A nanobody against an ArsR family regulator from Pseudomonas veronii

This site posed a problem of mixed chemistry. It was crowded with arginines and lysines, whose charged tips favor water but whose long carbon stems can pack against nonpolar groups. Among them lay small hydrophobic patches on helices and the polar backbone of neighboring strands. The surface belonged to an ArsR family transcriptional regulator from Pseudomonas veronii, and the binder was a 124-residue nanobody.

Target sequence: MTDPMNPITLFKCLADDTRTKITMLVVSEGELCVCELTAALEMNQPKISRHLALLRSAGLLMDRRQGQWVYYRLNPDLPAWVTAVLKEVVDANQQWLETETKRLCAMNDRPINQAVCS

Starting nanobody: DVQLVESGGGLVQPGGSLRLSCAYSGSTSNILEVDWYRQAPGKERELVAGIVWNGGVGADSTNYADSVKGRFTISRDSAKNTVYLQMNSLKPEDTAVYYCNAVDMTLVSETDYWGQGTQVTVSS

The two are predicted to dock like this:
């Protein structure tokens, strides 16, 4: 089940508004938990959790436990071209995420991660 | 296709307990969530509780309607392909037909499946 990421799979991952926003926020921040994504996107936790499960199953994101929290990051084993595509998407479309970024920065109970809050 | 069969409904006195089961079968590999809904006579169907599969290192994600928090517990048993709703401290207001709903979801599709429902009646 761990086939190398191919272009069709990447584009299917990104063919959804929620999954693209999740992915771009994770690329920008490095790691995010479900609570941060829920706050940023103003979506209910079941919807966020379903999309995270799909992104992890496809191999785009990887999860890890830290204490009682589960965090998501880009899969470190992704081919370089995937990472390059995602970086270009983020760099060219930061304005598209302006509202979500503001919500993330407004959270009171975030782990220390301030990359996009300036 | 996915088939859902609810069971465990019945008549119970106020303060009693029931355990509902939702057995799912068929092409189930893409089910990511099972929810319990209920519908009382003359009312709209409402979400009661849901559970989302976590395939990774975390626990499954659960959620509850405010009216049932602390009284109802949703859980699943993957080996039996079954989701349970444990209903404690039942009230007459909980009287309804209870339906399970499974969310089948892939990167390119989302389909809901519904069971036929099981009646829960809370009456003295």
């Amino acid at each position: 089940m761990t086939d190398p990421m191919n272009p069709i799979t990447l584009f299917k991952c990104l063919a959804d508004d929620t999954r693209t926003k999740i992915t771009m926020l994770v690329v920008s921040e490095g790691e995010l938990c479900v609570c941060e994504l829920t706050a940023a996107l103003e979506m209910n936790q079941p919807k966020i959790s379903r999309h995270l499960a799909l992104l992890r199953s496809a191999g785009l994101l990887m999860d890890r436990r830290q204490g009682q929290w589960v965090y998501y990051r880009l899969n470190p084993d992704l081919p370089a071209w995937v990472t390059a595509v995602l970086k270009e998407v983020v760099d060219a479309n930061q304005q598209w995420l302006e509202t979500e970024t503001k919500r993330l920065c407004a959270m009171n109970d975030r782990p220390i991660n301030q990359a996009v809050c300036s | 296709d996915v088939q859902l069969v609810e069971s465990g409904g019945g008549l119970v006195q106020p303060g009693g307990s029931l355990r509902l089961s939702c057995a799912y079968s068929g092409s189930t590999s893409n089910i990511l969530e099972v929810d319990w809904y209920r519908q009382a006579p003359g009312k709209e169907r409402e979400l009661v509780a849901g559970i989302v599969w976590n395939g990774g290192v975390g626990a499954d994600s659960t959620n509850y309607a405010d009216s049932v928090k602390g009284r109802f517990t949703i859980s699943r048993d993957s080996a039996k392909n079954t989701v349970y709703l444990q209903m404690n401290s039942l009230k007459p207001e909980d009287t309804a037909v209870y339906y399970c709903n499974a969310v089948d979801m892939t990167l390119v599709s989302e389909t809901d499946y519904w069971g036929q429902g099981t009646q829960v009646t809370v009456s003295s």

Nothing was measured, and every structure and outcome described here came from prediction. Residues are numbered sequentially along each chain rather than by an antibody scheme. A script chose the swaps, all in the nanobody, and each trial was built on and compared with the running best.

In the starting model, Leu32 and Glu33 of the nanobody's CDR1 met the target helix around Arg50. In CDR2, Val52 lay against the target's Pro46, Ser49 and Arg50, while Gly55 and Val57 reached toward its Arg56 and the strand from Asp63 to Arg65. Framework residues Ser61 and Asn63 met the target's Gln45 and Pro46. From CDR3, Met105 rested on the target's Arg50, His51 and Leu54, and Leu107 and Val108 extended to the region around its Lys12.

Trial 1 was Ala59Tyr, at a CDR2 residue that only grazed the target's Arg65. The variant ranked worse. Tyrosine made no more of that contact than alanine had, and the nanobody's Val57 lost its backbone hydrogen bond to Arg65. The ring probably disturbed the loop while adding no useful packing.

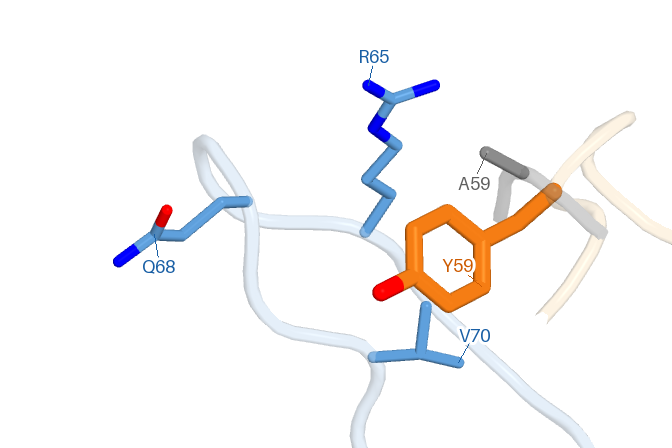
Ala59Tyr beside target Arg65, Gln68 and Val70, with the old side chain gray, the new one orange and the target's residues blue. Each close-up shows one of several predicted models, with close polar atoms joined by dashes; the text goes by what most predictions agree on, which may be fewer bonds.

Trial 2 tested Leu107Arg in CDR3. The leucine packed against the target's Lys12, Cys13 and Arg19, and its backbone formed a hydrogen bond to Arg19. Computed binding went down sharply, and the model could no longer place the nanobody with confidence. A likely reason is that a positive charge had replaced a nonpolar group between target side chains that were already positive.

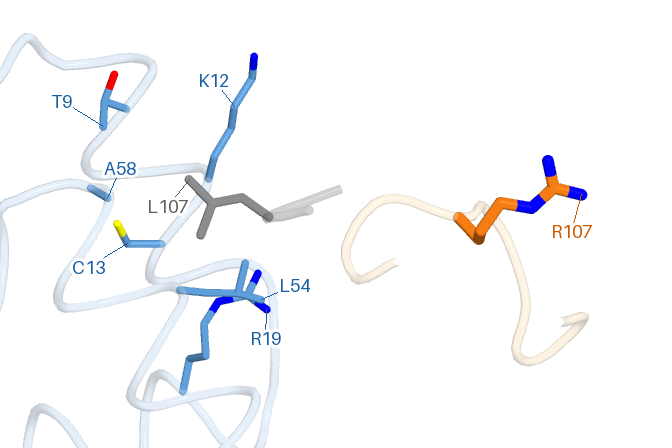
Leu107Arg laid onto the earlier pose, near target Lys12, Cys13 and Arg19.

Trial 3 combined Gly58Leu/Val103Gly/Thr106Val. All three old residues made only light contact: Gly58 of CDR2 with the target's Arg65 and Val70, and Val103 and Thr106 of CDR3 with its Arg50 and Leu54, respectively. This design ranked far worse and had no reliable pose. Removing a glycine from one loop and adding one to another may have altered their shapes, but no single swap could be blamed.

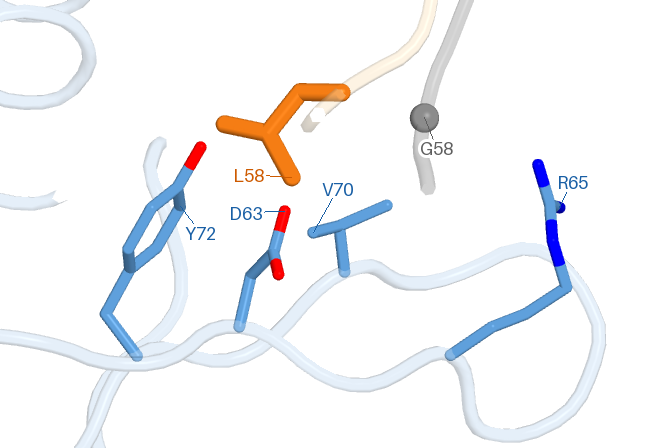
Gly58Leu laid onto the earlier pose, near target Asp63, Arg65, Val70 and Tyr72.

In trial 4, Gly56Met/Ala59Glu/Leu107Phe changed two CDR2 residues along with the CDR3 leucine. Gly56 brushed the target's Arg56 and Asp63, Ala59 brushed its Arg65, and Leu107 sat against its Lys12, Cys13 and Arg19. Computed binding fell steeply, leaving the placement uncertain. Phenylalanine kept position 107 nonpolar, though its ring may have been too bulky, and the CDR2 swaps could equally have been responsible.

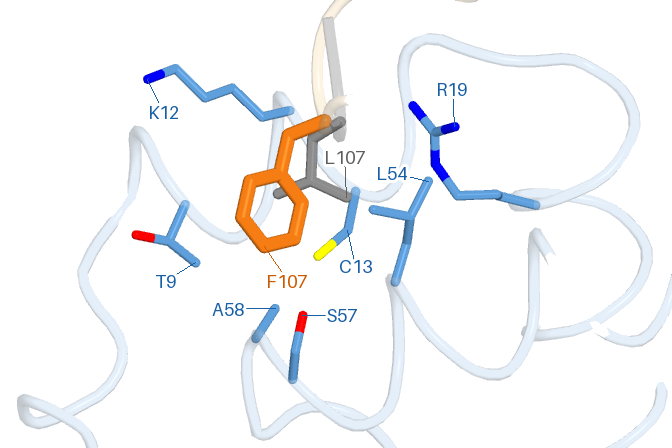
Leu107Phe among target Thr9, Lys12, Cys13, Arg19 and Leu54.

Trial 5 made the single swap Glu33Gln in CDR1, where the glutamate lay against the target's Arg50 and formed a salt bridge with it. Computed binding went up, and this became the running best. Glutamine kept the packing and hydrogen-bonded to Arg50 instead. A neutral amide is generally cheaper to strip of water than a carboxylate, which may have outweighed the lost charge pair.

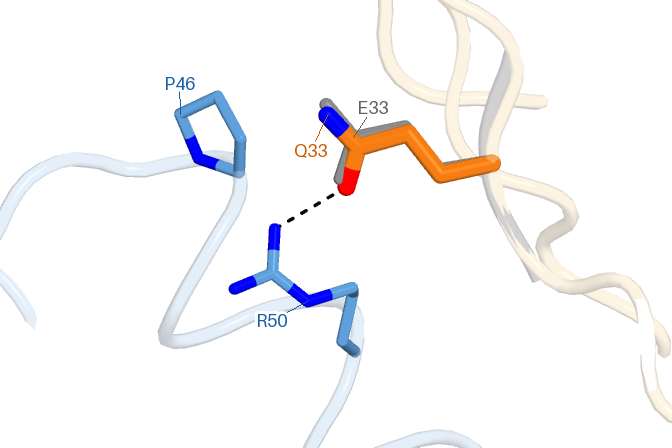
Glu33Gln beside target Pro46 and Arg50.

Trial 6 paired Val57Ser/Val103His. Val57 packed along the target's strand from Asp63 to Arg65 and made backbone hydrogen bonds to both of those residues, while Val103 was only in faint contact with the target's Arg50. The pair ranked worse. Serine bonded to Asp63 through both backbone and side chain, but the strand packing and the bond to Arg65 were gone. Histidine did pack against Arg50, apparently without making up for those losses.

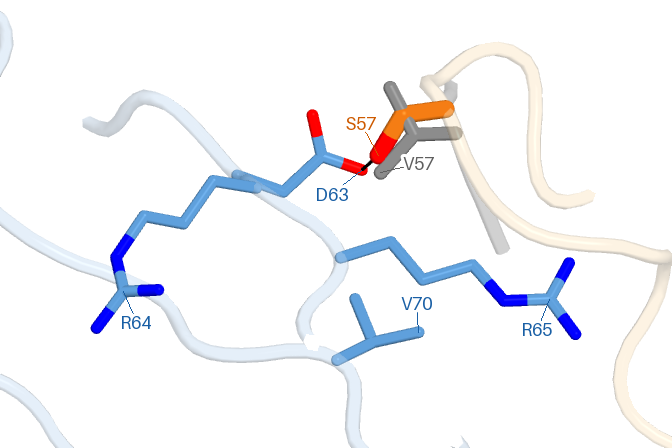
Val57Ser beside target Asp63, Arg64, Arg65 and Val70.

Trial 7 introduced Leu32Ile/Gly56Leu/Gly58Tyr. In the running best, Leu32 rested on the target's Leu54, Gly56 skimmed its Arg56 and Asp63, and Gly58 skimmed its Arg65 and Val70. The result ranked far worse, with no dependable arrangement of the two chains. Glycine allows backbone angles that other residues resist, so putting large side chains at both CDR2 positions may have distorted the loop, although the swaps were not separated here.

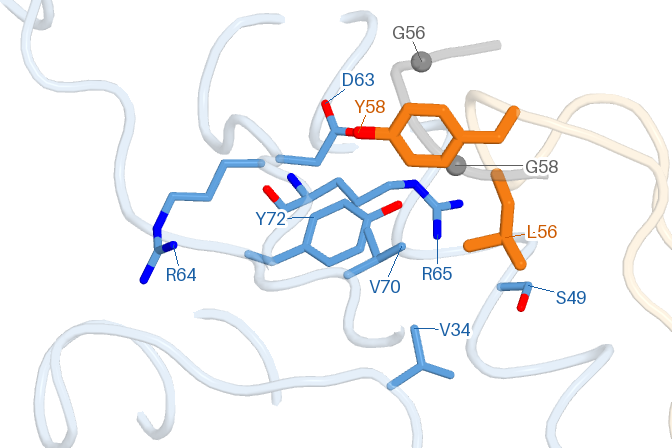
Gly58Tyr and Gly56Leu near target Asp63, Arg64, Arg65, Val70 and Tyr72.

Trial 8 was Leu107Gln, at a leucine that now touched the target's Leu54 as well as its Lys12, Cys13 and Arg19. Computed binding dropped a long way, and the pose became uncertain. Since glutamine is neutral, charge repulsion could not explain both this result and the arginine one. The loss of leucine's compact, nonpolar shape was the likelier common cause.

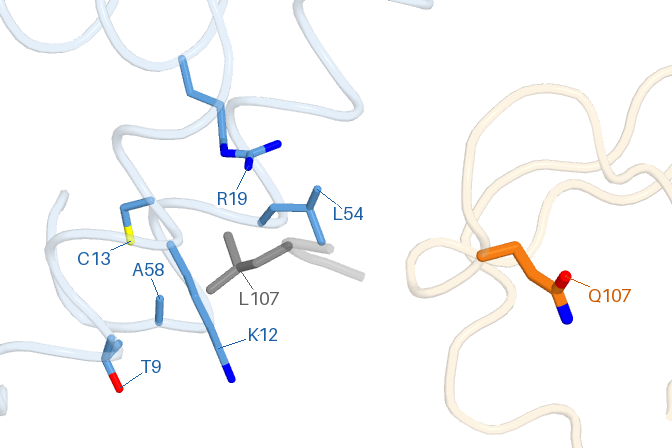
Leu107Gln laid onto the earlier pose, near target Lys12, Cys13, Arg19 and Leu54.

Trial 9 brought together Gln33His/Trp53Arg/Asn54Asp. Gln33 packed against and hydrogen-bonded to the target's Arg50. In CDR2, Trp53 just reached the target's Ala53, and Asn54 lay loosely by its Ala53, Arg56, Asp63 and Tyr72. The combination ranked far worse. His33 kept the Arg50 contacts and added packing on the target's Pro46, but Arg53 found no stable partner. Asp54 made a backbone bond to the target's Arg56 while bringing its negative charge close to the target's Asp63. The nanobody's Leu32 also lost its packing on Leu54, and Gly55 its bond to Arg56. Repulsion between the aspartates plausibly contributed.

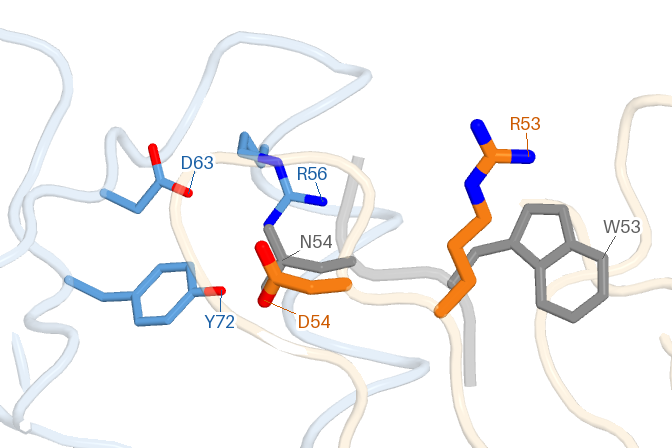
Asn54Asp and Trp53Arg near target Arg56, Asp63 and Tyr72.

Trial 10 tried Val57Lys/Val108Trp, replacing the valine on the target's Asp63 to Arg65 strand and the one against its Lys12. Computed binding went down heavily, and no trustworthy pose remained. Lysine may have been repelled by the strand's arginines, or tryptophan may have been too large for its place.

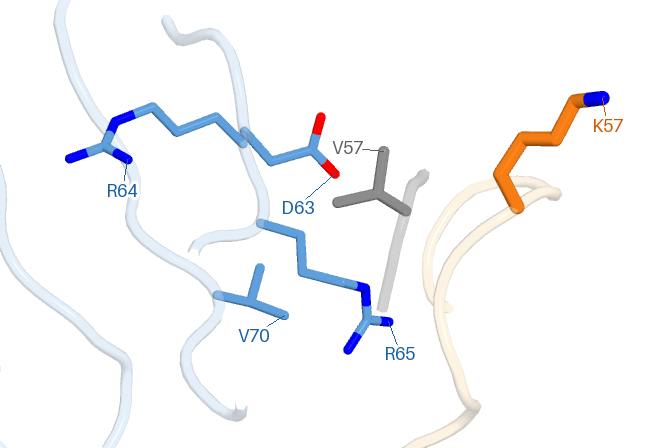
Val57Lys laid onto the earlier pose, beside target Asp63, Arg64, Arg65 and Val70.

Trial 11 took Leu32Ile alone, at the CDR1 residue resting on the target's Leu54. It ranked worse. Isoleucine packed against the target's Arg50 instead, and the nanobody's Val57 lost its backbone bond to Arg65. In this setting, moving the side chain's branch nearer the backbone seems to have shifted the fit beyond CDR1.

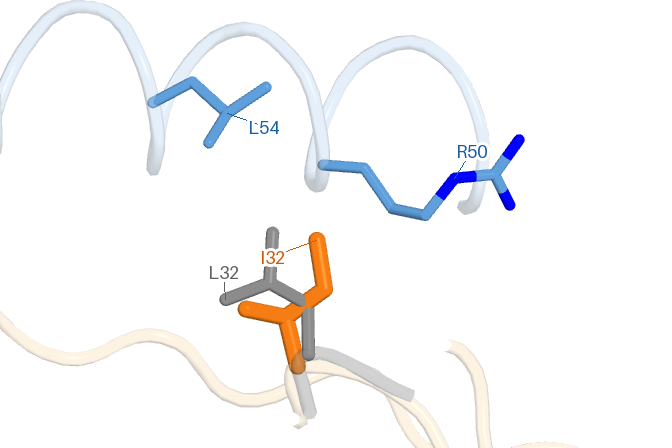
Leu32Ile beside target Arg50 and Leu54.

Trial 12 consisted of Leu32Ile/Asn54Met/Val103His. Leu32 again started against the target's Leu54, Asn54 was loosely near its Ala53, Arg56, Asp63 and Tyr72, and Val103 grazed its Arg50. Computed binding went up, and all three swaps joined Gln33 in the running best. Ile32 now spanned the target's Arg50, Ala53 and Leu54. Met54 packed against the target's Ser49 and made a backbone bond to its Arg56, and the nanobody's Ser61 gained a hydrogen bond to Ser49. His103 had no lasting contact. Because isoleucine alone had ranked worse, the gain needed one or both of its companions. Methionine may have helped seat the nanobody on the helix, but it was never tested separately.

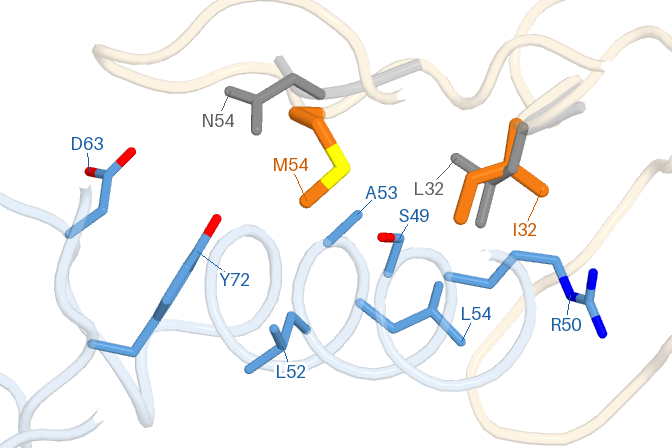
Asn54Met and Leu32Ile near target Ser49, Arg50, Ala53 and Leu54.

Trial 13 applied Val57Ser by itself, with the valine still packed along the target's Asp63 to Arg65 strand and bonded to it through the backbone. Computed binding went down. Serine again bonded only to Asp63, and the nanobody's Gly55 lost its backbone bond to the target's Arg56. Here the new hydroxyl bond apparently did not repay what was lost.

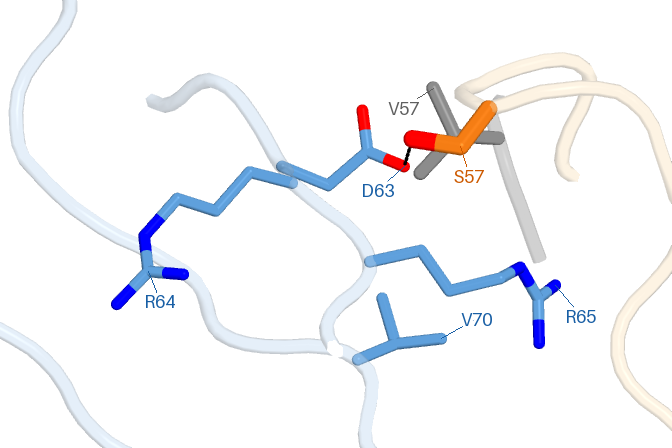
Val57Ser next to target Asp63, Arg64, Arg65 and Val70.

Trial 14 added just a methyl group, through Gly56Ala, to a CDR2 residue in light contact with the target's Arg56 and Asp63. The design ranked far worse and could not be placed with confidence. Together with the earlier methionine and leucine variants, this suggested that the position needed glycine's backbone freedom or had no room for a side chain.

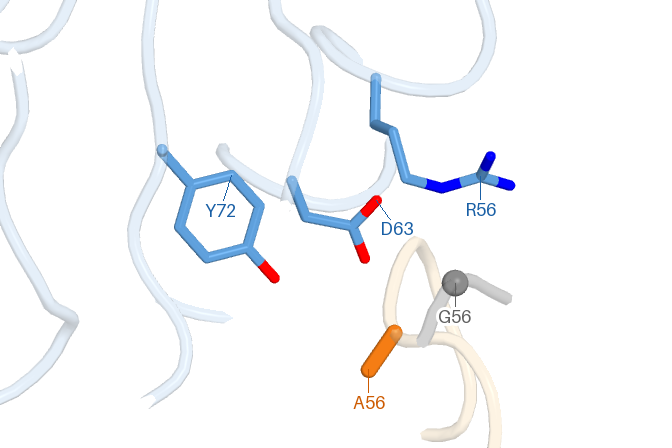
Gly56Ala laid onto the earlier pose, near target Arg56, Asp63 and Tyr72.

Trial 15 was Ala59Asp/Met105Phe/Leu107Asp. Ala59 had no consistent contact by then, Met105 lay on the target's Arg50 and Leu54, and Leu107 remained against its Lys12, Cys13 and Arg19. Computed binding went far down, and the pose was unreliable. Aspartate might seem a match for that lysine and arginine, but it removed nonpolar packing, as glutamine had. The other two swaps may also have contributed.

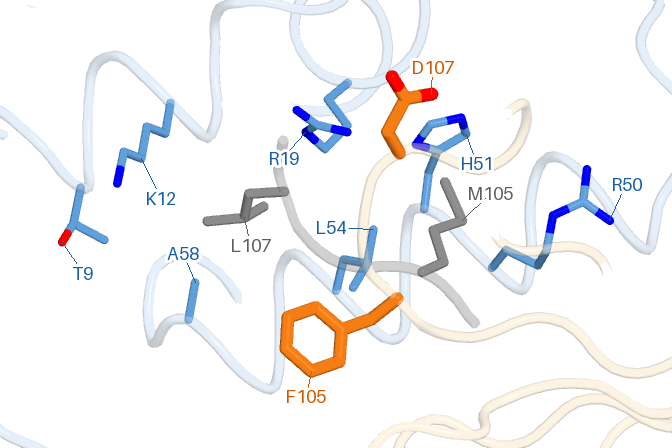
Leu107Asp and Met105Phe laid onto the earlier pose, near target Lys12, Arg19, Arg50 and Leu54.

Trial 16 paired Trp53Phe/Val57Ser, changing the tryptophan that grazed the target's Ala53 and the valine along its Asp63 to Arg65 strand. This design ranked better, and both swaps were carried into the running best. Phe53 touched Ala53 just as lightly, and Ser57 made its usual backbone and side-chain bonds to Asp63. Phenylalanine was the only difference from trial 13, so it turned a loss into a gain, although its own contacts did not explain why. The smaller ring may have let CDR2 settle differently, since Gly55 kept its bond to the target's Arg56 this time.

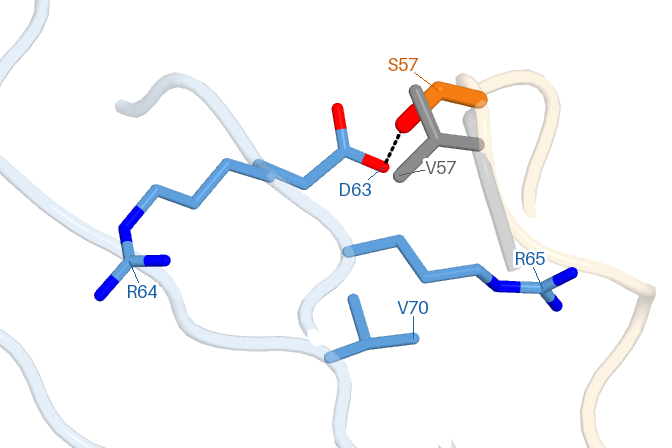
Val57Ser with target Asp63, Arg64, Arg65 and Val70.

Trial 17 combined Gly55Glu/Ser57Arg/Leu107Met. Gly55 had its backbone bond to the target's Arg56, Ser57 was bonded to its Asp63, and Leu107 packed against its Lys12, Cys13 and Arg19. Computed binding went down greatly, with no credible pose. The new charges could in principle have paired with Arg56 and Asp63, but such long side chains may not have fitted the loop. With those changes present, methionine's own effect at 107 remained unknown.

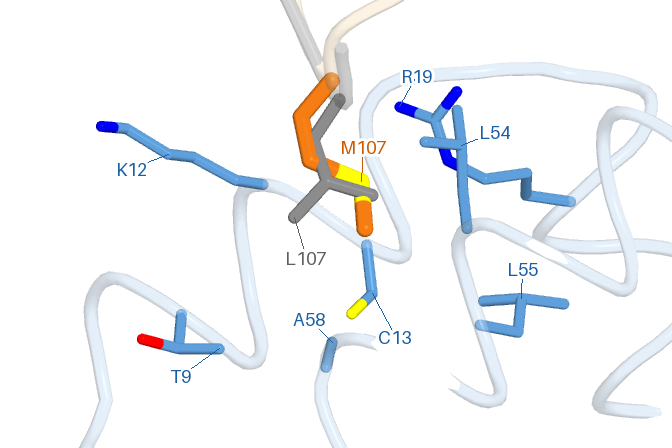
Leu107Met among target Lys12, Cys13, Arg19, Leu54 and Leu55.

Trial 18 restored three starting residues through Ile32Leu/Gln33Glu/Ser57Val. Ile32 had covered the target's Arg50, Ala53 and Leu54, Gln33 had packed against and bonded to its Arg50, and Ser57 had bonded to its Asp63. The variant ranked far worse, and its placement was uncertain. Residues that had supported a pose at the start no longer did so alongside Phe53, Met54 and His103, which suggested that the retained swaps depended on one another.

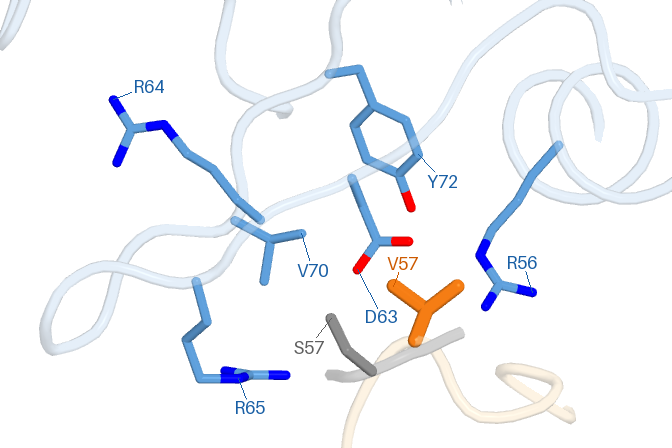
Ser57Val near target Arg56, Asp63, Arg64 and Arg65.

The overall best was the design from trial 16, carrying Leu32Ile/Glu33Gln/Trp53Phe/Asn54Met/Val57Ser/Val103His. It ranked far better than the start, and its interface was predicted with confidence.

Final nanobody: DVQLVESGGGLVQPGGSLRLSCAYSGSTSNIIQVDWYRQAPGKERELVAGIVFMGGSGADSTNYADSVKGRFTISRDSAKNTVYLQMNSLKPEDTAVYYCNAHDMTLVSETDYWGQGTQVTVSS

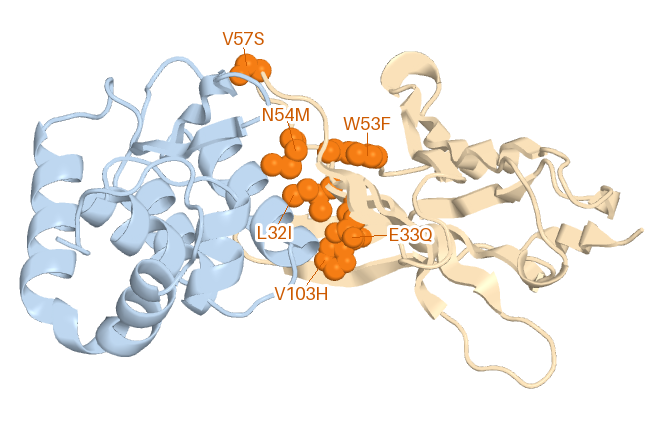
The whole final complex, with the target pale blue, the nanobody pale orange and the side chains that differ from the start as orange spheres.

The predictions favored a binder that covered the target's helix around Arg50 with uncharged side chains. In the final model, the nanobody's Ile32, Val52, Met54, His103 and Met105 supplied that packing, and a neutral Gln33 hydrogen-bonded to Arg50 in preference to a salt-bridging glutamate. Framework Ser61 bonded to the target's Gln45 and Ser49, with the nanobody's Asn63 against Pro46. At the target's Lys12, Cys13 and Arg19, the predictions favored leucine at binder position 107, with Val108 beside it. In CDR2 they favored glycine at 56, backbone bonds from Met54 and Gly55 to the target's Arg56, and a small residue at 57 bonded to its Asp63. Serine came out ahead there only when accompanied by Phe53.

The changes to avoid, by the same predictions, were a polar or charged residue at binder position 107, even a small side chain at 56, and tyrosine at 59. Replacing the glycines at 55 and 58, or placing an acid near the target's Asp63, also looked risky, though these were tried only in combinations. Positions 32 and 57 were best judged together with their neighbors, since swaps that lowered computed binding alone ended up in the best design.